Engineer: The target is heterogeneous nuclear ribonucleoprotein L-like isoform X2 from Dendronephthya gigantea: MYSLKKESNPIPNPLHDTPPSRVIHCRAVADGTKETDLIGVLQPFGKITYVALLPKIRQALVEFEDIDSAVALVRFAQGNPIVLLGRQMYVNFSKSQEIKRLLNTKISIPAPRSLKSPNI

The starting nanobody, numbered sequentially along its chain, is: QVQLQESGGGLVQAGGSLRLSCAASGSISRFNSMGWYRQAPGKQRELVAVIIKHAELYADSVKGRFTISRDNAKNTVYLQMDSLRPEDTAVYYCNAVRVTGGTEDYWGQGTQVTVSS

A model of the two together, with the target as the first chain:
Amino acid sequence: MYSLKKESNPIPNPLHDTPPSRVIHCRAVADGTKETDLIGVLQPFGKITYVALLPKIRQALVEFEDIDSAVALVRFAQGNPIVLLGRQMYVNFSKSQEIKRLLNTKISIPAPRSLKSPNI
Amino acid sequence: QVQLQESGGGLVQAGGSLRLSCAASGSISRFNSMGWYRQAPGKQRELVAVIIKHAELYADSVKGRFTISRDNAKNTVYLQMDSLRPEDTAVYYCNAVRVTGGTEDYWGQGTQVTVSS
Repeated sequence: MYSLKKESNPIPNPLHDTPPSRVIHCRAVADGTKETDLIGVLQPFGKITYVALLPKIRQALVEFEDIDSAVALVRFAQGNPIVLLGRQMYVNFSKSQEIKRLLNTKISIPAPRSLKSPNI
Repeated sequence: QVQLQESGGGLVQAGGSLRLSCAASGSISRFNSMGWYRQAPGKQRELVAVIIKHAELYADSVKGRFTISRDNAKNTVYLQMDSLRPEDTAVYYCNAVRVTGGTEDYWGQGTQVTVSS
């Protein structure tokens, strides 16, 4: 129910308003993907500290140790498709509400233990 | 405001080399990433290489031929381009990204690279 196919309609092109985050939200994750496959394509961008693979909804959350790695991934993906098991995977910064929704839905999804660092 | 100025472009024969420079008017250590993009006629701008604190990343089309590096003391980022091919012909743009509450992008004006066969 949460995955909507966005049609290519003419719409206003809003500025990028998703704040940078160490946590990446992956969409369109190929069926049959293992955590090791996901790490394999994302590890070149930096050290990964946590992975939550959500195969039933074809999504994942990936936490990098350094925000620079997450920023580099999102920017790289704008010009170079991230291909996993022969399919393009889409990545963006994760939002706090989206993390909470994915981890606490009625779908049985493993909760990451270190996804959110203490603030301040 | 930081300005980025590319240099080092030009005409070169296939198989040759060029070194691009991107000089910043301020400290480059303040940026979360710096990189090179290119745009060939009739194509969209594409990422070539990006450098962050702990990694250098390359588009598949340039891996093994191009090397990104930086010199913080000179506030300069370089792109060493070896084994050039005609398909590398493009305007090359320097980019820097600073993370604040969002992402701030800085772009140079571009430098032309032309590789003749």

Analyst: All structures and outcomes here are computed, not measured, with each effect drawn from comparing predicted interfaces.

Engineer: The first trial is Tyr58Arg in the binder's CDR2, where tyrosine grazes target Phe76. Does it strengthen or weaken the complex?

Analyst: Weakens it, in the prediction. No reliable binding arrangement emerges, so contacts cannot explain the loss.

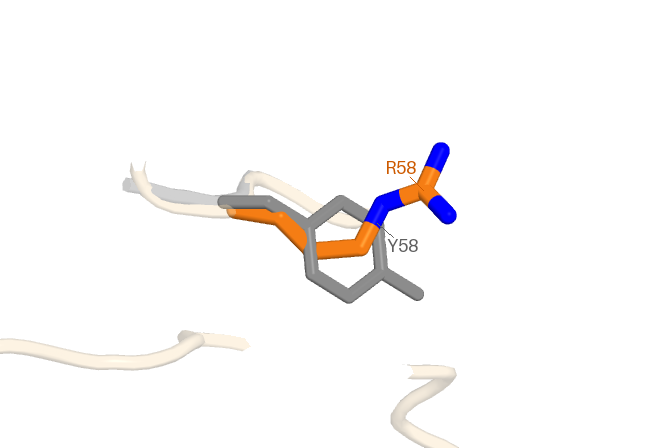
Tyr58Arg on the parent's pose, old side chain gray and new orange, with no target residue (blue in other close-ups) near enough to draw. Only one of the repeated predictions is pictured each time, with dashes for its possible hydrogen bonds; the text follows the consensus of the predictions, so the two can differ.

Engineer: CDR3's Val99 rests against target Pro20. True or false: Val99Leu makes the nanobody a weaker binder.

Analyst: True, it is predicted to become weaker. Its placement is uncertain; perhaps the longer leucine fits poorly here.

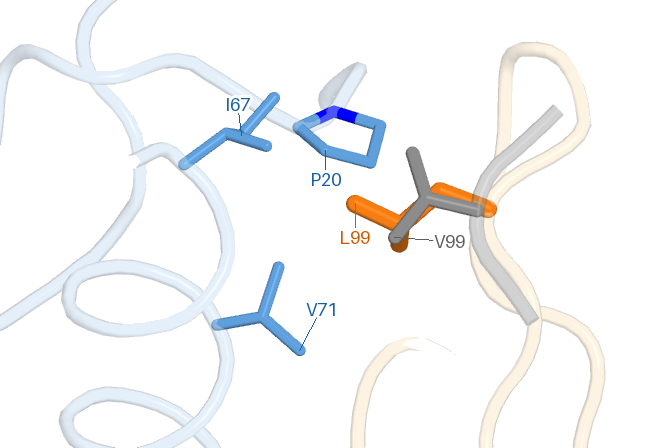
Val99Leu on the parent's pose, with target Pro20, Ile67 and Val71.

Engineer: CDR3's Gly102 brushes target Pro20. With Gly102Pro, is binding tightened or loosened?

Analyst: Loosened, by the look of the prediction, with no dependable pose. Proline may forbid a loop shape that glycine allows.

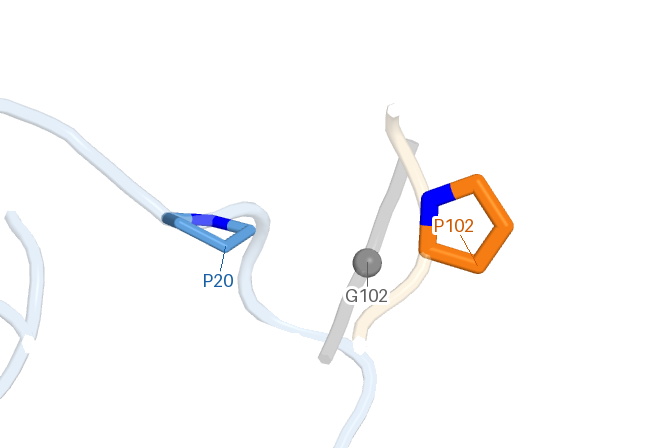
Gly102Pro on the parent's pose, with target Pro20.

Engineer: CDR2's Lys53 just reaches target Asp66 and Asp68. Can the Lys53Glu variant out-bind the parent?

Analyst: No, its predicted binding falls short. The geometry is unresolved, but those aspartates would plausibly repel glutamate.

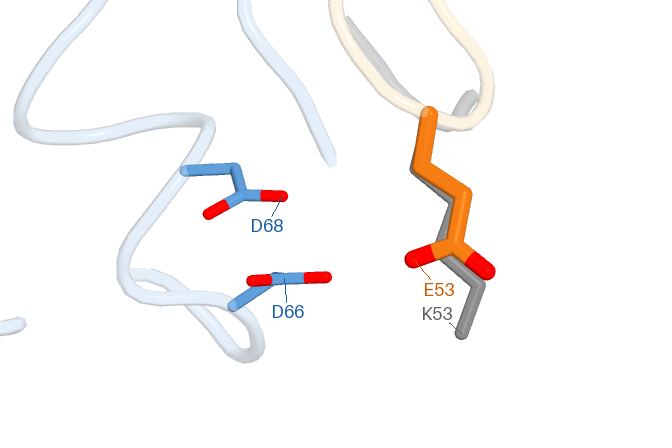
Lys53Glu on the parent's pose, with target Asp66 and Asp68.

Engineer: Does Val99Asp, replacing the valine against target Pro20, strengthen or weaken the complex?

Analyst: Weakens it, as modelled, leaving no trustworthy pose. Since leucine also loses, both size and nonpolar character may matter.

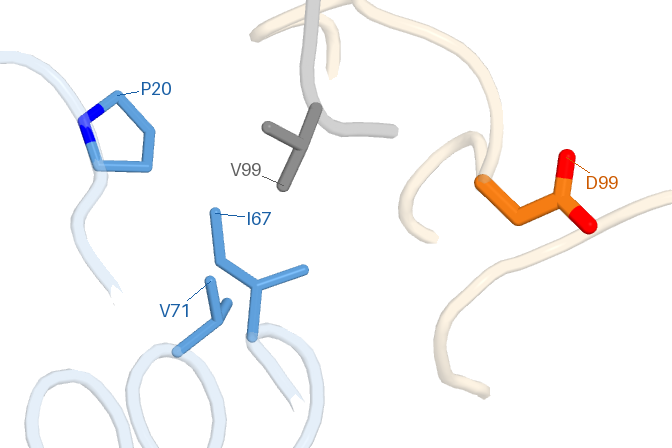
Val99Asp on the parent's pose, with target Pro20, Ile67 and Val71.

Engineer: CDR3's Thr103 lightly contacts target Pro20 and Arg75. True or false: Thr103Gly makes a weaker binder.

Analyst: True, expected binding is weaker. The contacts are uncertain, but glycine may give up packing and make the loop floppier.

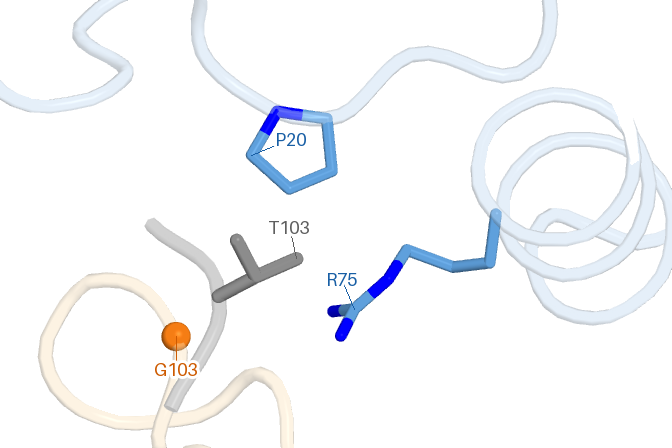
Thr103Gly on the parent's pose, with target Pro20 and Arg75.

Engineer: CDR2's Ala59 skims target Phe76 and Asn80. With Ala59Met, is binding tightened or loosened?

Analyst: Loosened, the prediction suggests. No clear pose emerges; methionine may be too long for this spot.

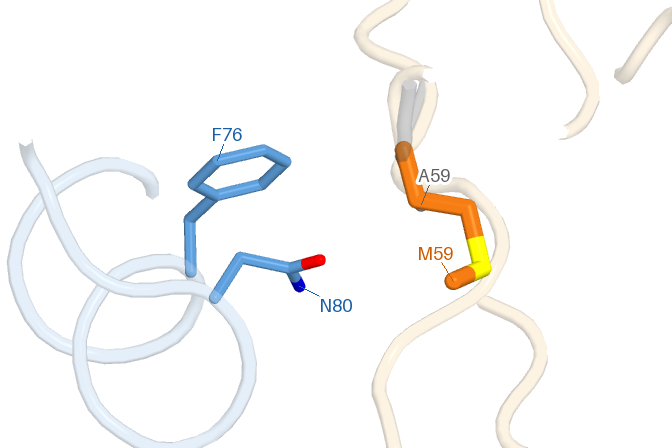
Ala59Met on the parent's pose, with target Phe76 and Asn80.

Engineer: Thr103Ile replaces the threonine grazing target Pro20 and Arg75. Can this variant out-bind the parent?

Analyst: Yes, by a large predicted margin, and it becomes the parent. The binder repositions, with Ile103 against target Pro20 and Phe93. Isoleucine keeps threonine's branching but is larger and nonpolar, which probably suits those two rings.

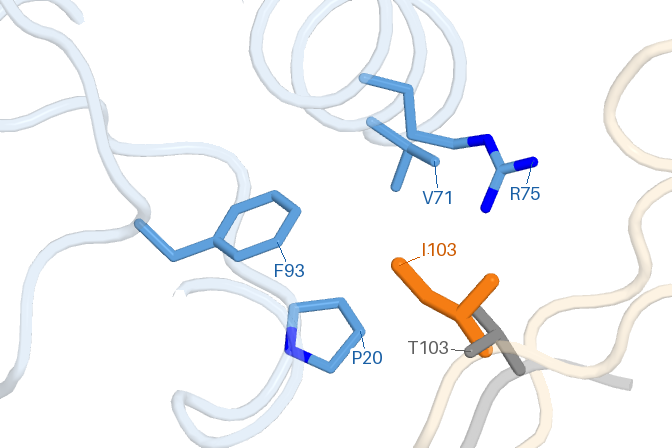
Thr103Ile, the old binder overlaid on the new pose, with target Pro20, Val71, Arg75 and Phe93.

Engineer: Ala59 still skims target Phe76 and Asn80. Does Ala59Val strengthen or weaken the complex?

Analyst: Neither, as computed, so the parent stays. Valine presses on both residues, but binder Arg45 loses target Ile11 and binder Leu57 loses target Phe76. The gains and losses may cancel.

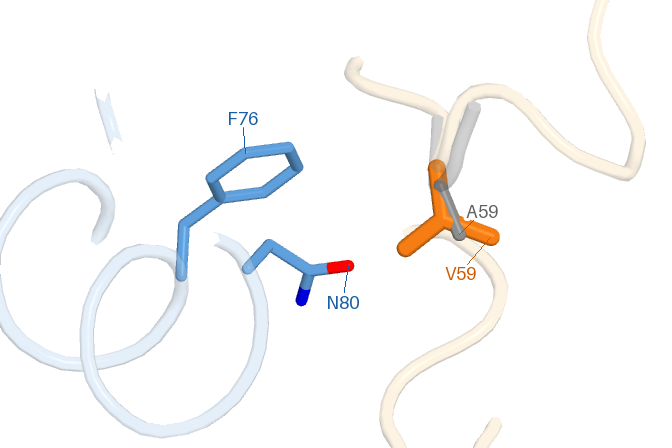
Ala59Val with target Phe76 and Asn80.

Engineer: CDR2's Leu57 lies against target Phe45 and Phe76. True or false: Leu57Val makes a weaker binder.

Analyst: False; predicted binding barely shifts, and the parent stays. Valine reaches both rings, though binder Ile52 loses target Ala72. A smaller aliphatic side chain apparently suffices.

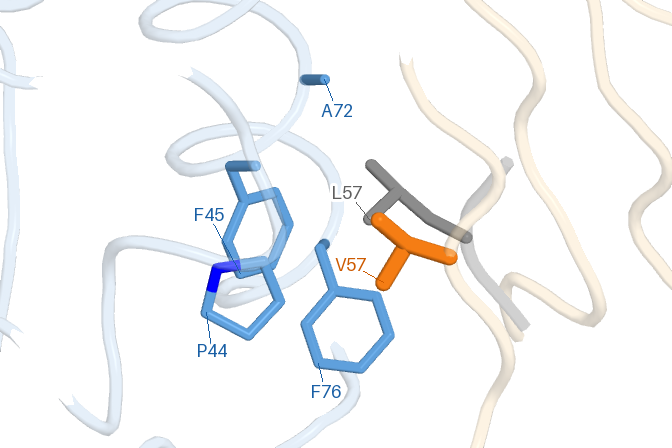
Leu57Val with target Pro44, Phe45, Ala72 and Phe76.

Engineer: CDR1's Ser33 has no consistent target contact. With Ser33Leu, is binding tightened or loosened?

Analyst: Tightened, by the look of the model, so Leu33 joins Ile103 in the parent. The pose adjusts and leucine meets target Val71 and Ala72, probably covering a nonpolar patch of helix that serine leaves unused.

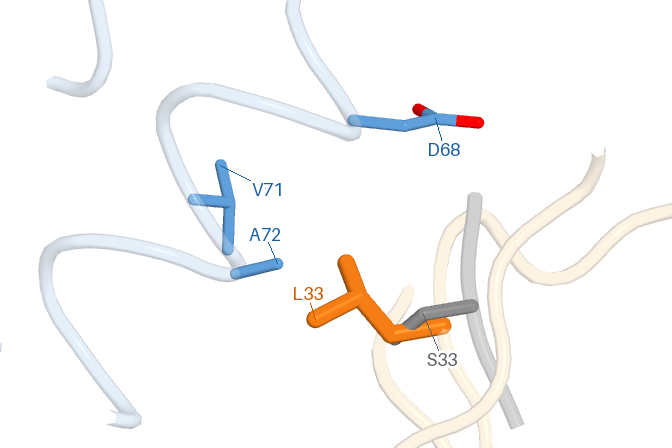
Ser33Leu with target Asp68, Val71 and Ala72.

Engineer: CDR2's Ile52 contacts target Asp68 and Ala72. In CDR3, Ile103 contacts target Pro20 and Phe93, and Asp105 forms a salt bridge with target Arg75. Can Ile52Gly/Ile103Thr/Asp105Met out-bind the parent?

Analyst: No, it falls far short in predicted binding, with no credible pose. Stripping nonpolar packing and a charge pair is a likely cause, though each substitution's share is unknown.

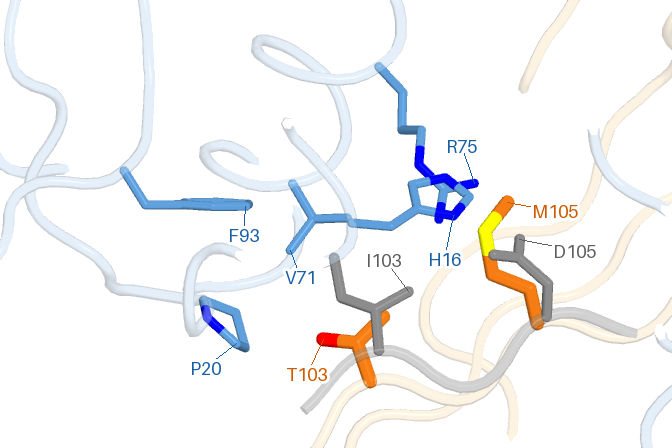
Ile103Thr/Asp105Met on the parent's pose, with target His16, Pro20, Val71, Arg75 and Phe93.

Engineer: Binder Leu33 touches target Val71 and Ala72, binder Val99 touches target Pro20, and CDR3's Tyr106 has no regular partner. Does Leu33Pro/Val99Phe/Tyr106Glu strengthen or weaken the complex?

Analyst: Weakens it greatly in the prediction, leaving its placement unclear. Proline might distort the backbone and phenylalanine might crowd the site, but no single substitution can be blamed.

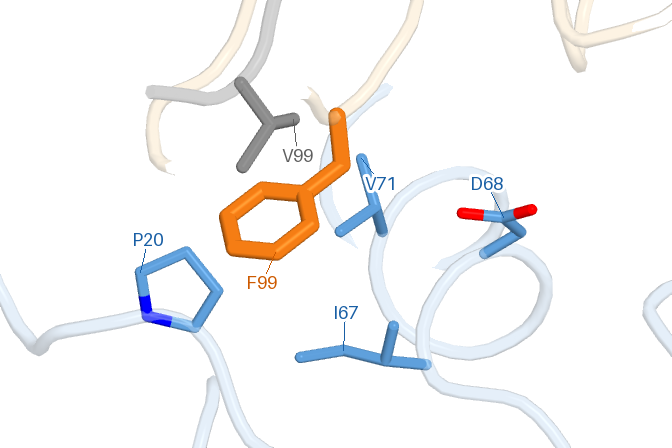
Val99Phe with target Pro20, Ile67, Asp68 and Val71.

Engineer: CDR3's Val97 brushes target Val71 and Arg75. True or false: Val97Leu makes a weaker binder.

Analyst: False; modelled binding hardly changes, so the parent stays. In a shifted pose, leucine leans on target Val71 and binder Asn95 hydrogen-bonds to target Arg75. The contacts do not explain why this brings no gain.

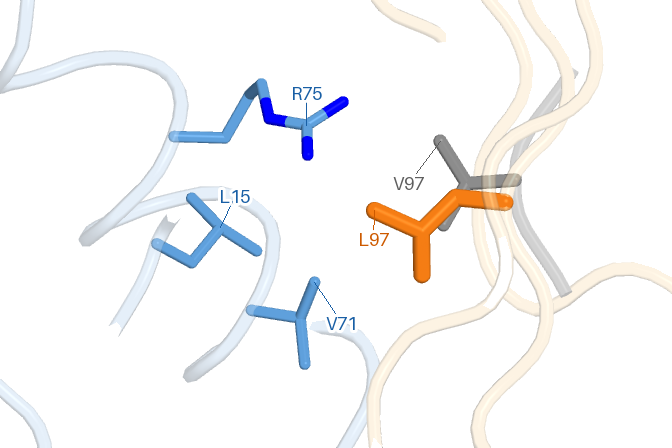
Val97Leu with target Leu15, Val71 and Arg75.

Engineer: In the parent carrying Leu33, Ala59 again grazes target Phe76 and Asn80. With Ala59Val here, is binding tightened or loosened?

Analyst: Seemingly neither, as predicted, and the parent stands. The binder shifts and valine settles against target Asn80, while binder Leu57 loses target Phe76, possibly another even trade.

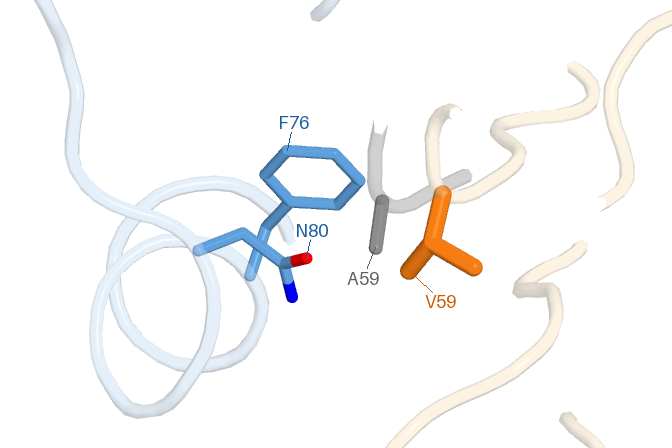
Ala59Val with target Phe76 and Asn80.

Engineer: Leu57Tyr replaces the leucine against target Phe45 and Phe76. Can this variant out-bind the parent?

Analyst: No, its computed binding falls far short. Tyrosine contacts target Phe45, Ala72 and Phe76 and hydrogen-bonds to the Phe45 backbone, while the pose moves and binder Ile52 loses target Ala72. That contact also goes harmlessly with Leu57Val, so it explains little. Perhaps the bulky ring forces a poorer overall fit.

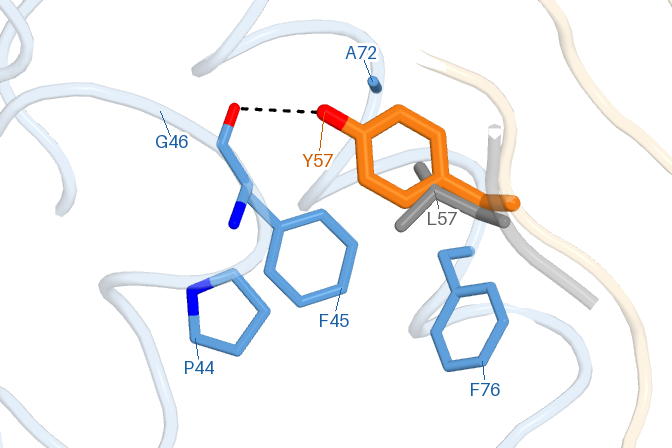
Leu57Tyr with target Pro44, Phe45, Gly46, Ala72 and Phe76.

Engineer: In CDR2, Ile52 contacts target Asp68 and Ala72, Leu57 contacts target Phe45 and Phe76, and Ala59 skims target Phe76 and Asn80. True or false: Ile52Ser/Leu57Val/Ala59Val makes a weaker binder.

Analyst: False, it is predicted to bind more strongly and becomes the parent. Ser52 only grazes target Asp68, Val57 keeps both phenylalanines, and Val59 skims the same pair as alanine. The pose shifts, bringing binder Leu33 against target Arg75 and binder Lys53 into salt bridges with target Asp66 and Asp68. Smaller side chains at 52 and 57 may allow this reseating. Each valine is neutral alone in earlier parents, but Ile52Ser is never tried alone, so the credit belongs to the combination.

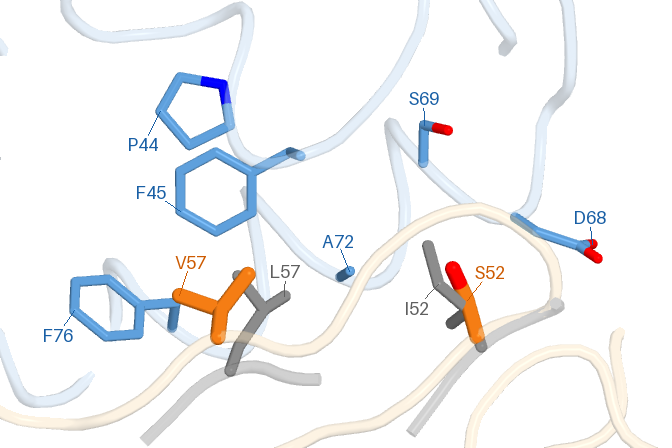
Ile52Ser/Leu57Val with target Pro44, Phe45, Asp68, Ser69, Ala72 and Phe76.

Engineer: Which design is best overall?

Analyst: The one carrying Ser33Leu/Ile52Ser/Leu57Val/Ala59Val/Thr103Ile, with a confidently modelled interface and far better predicted binding than the start: QVQLQESGGGLVQAGGSLRLSCAASGSISRFNLMGWYRQAPGKQRELVAVISKHAEVYVDSVKGRFTISRDNAKNTVYLQMDSLRPEDTAVYYCNAVRVTGGIEDYWGQGTQVTVSS

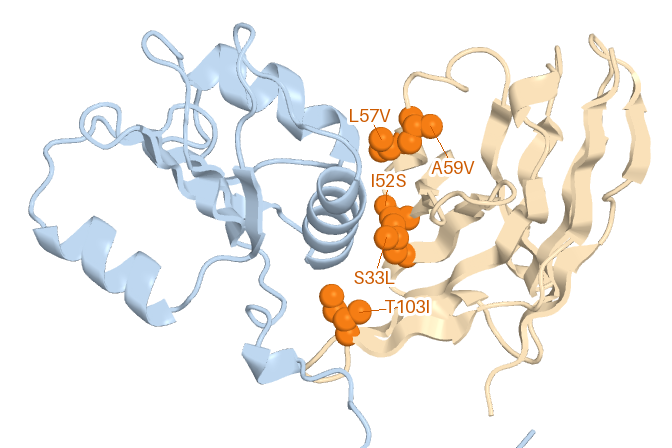
The whole final complex, target pale blue and binder pale orange, with side chains that differ from the start as orange spheres.

Engineer: What does this target want from a binder?

Analyst: The predictions favor aliphatic side chains sized to three nonpolar patches. Binder Ile103 covers target Pro20 and Phe93, with binder Val99 also on that proline. Binder Leu33 covers target Val71 and Ala72 and reaches Arg75. Valine or leucine at binder position 57 meets target Phe45 and Phe76, supported by binder Ala55 and framework Leu47.

They also favor polar partners for the target's charges. Binder Lys53 pairs with target Asp66 and Asp68, which hydrogen-bond to binder His54 and Asn32 respectively, and binder Asp105 pairs with target Arg75. Serine at binder position 52 is favored together with valines at 57 and 59.

On the binder, the predictions argue against acidic residues at 53 or 99, extra bulk such as Tyr57, Met59 or Leu99, and also Arg58, Pro102 and Gly103. They favor fit over added contacts alone, since a new contact can come with a shift or a loss elsewhere.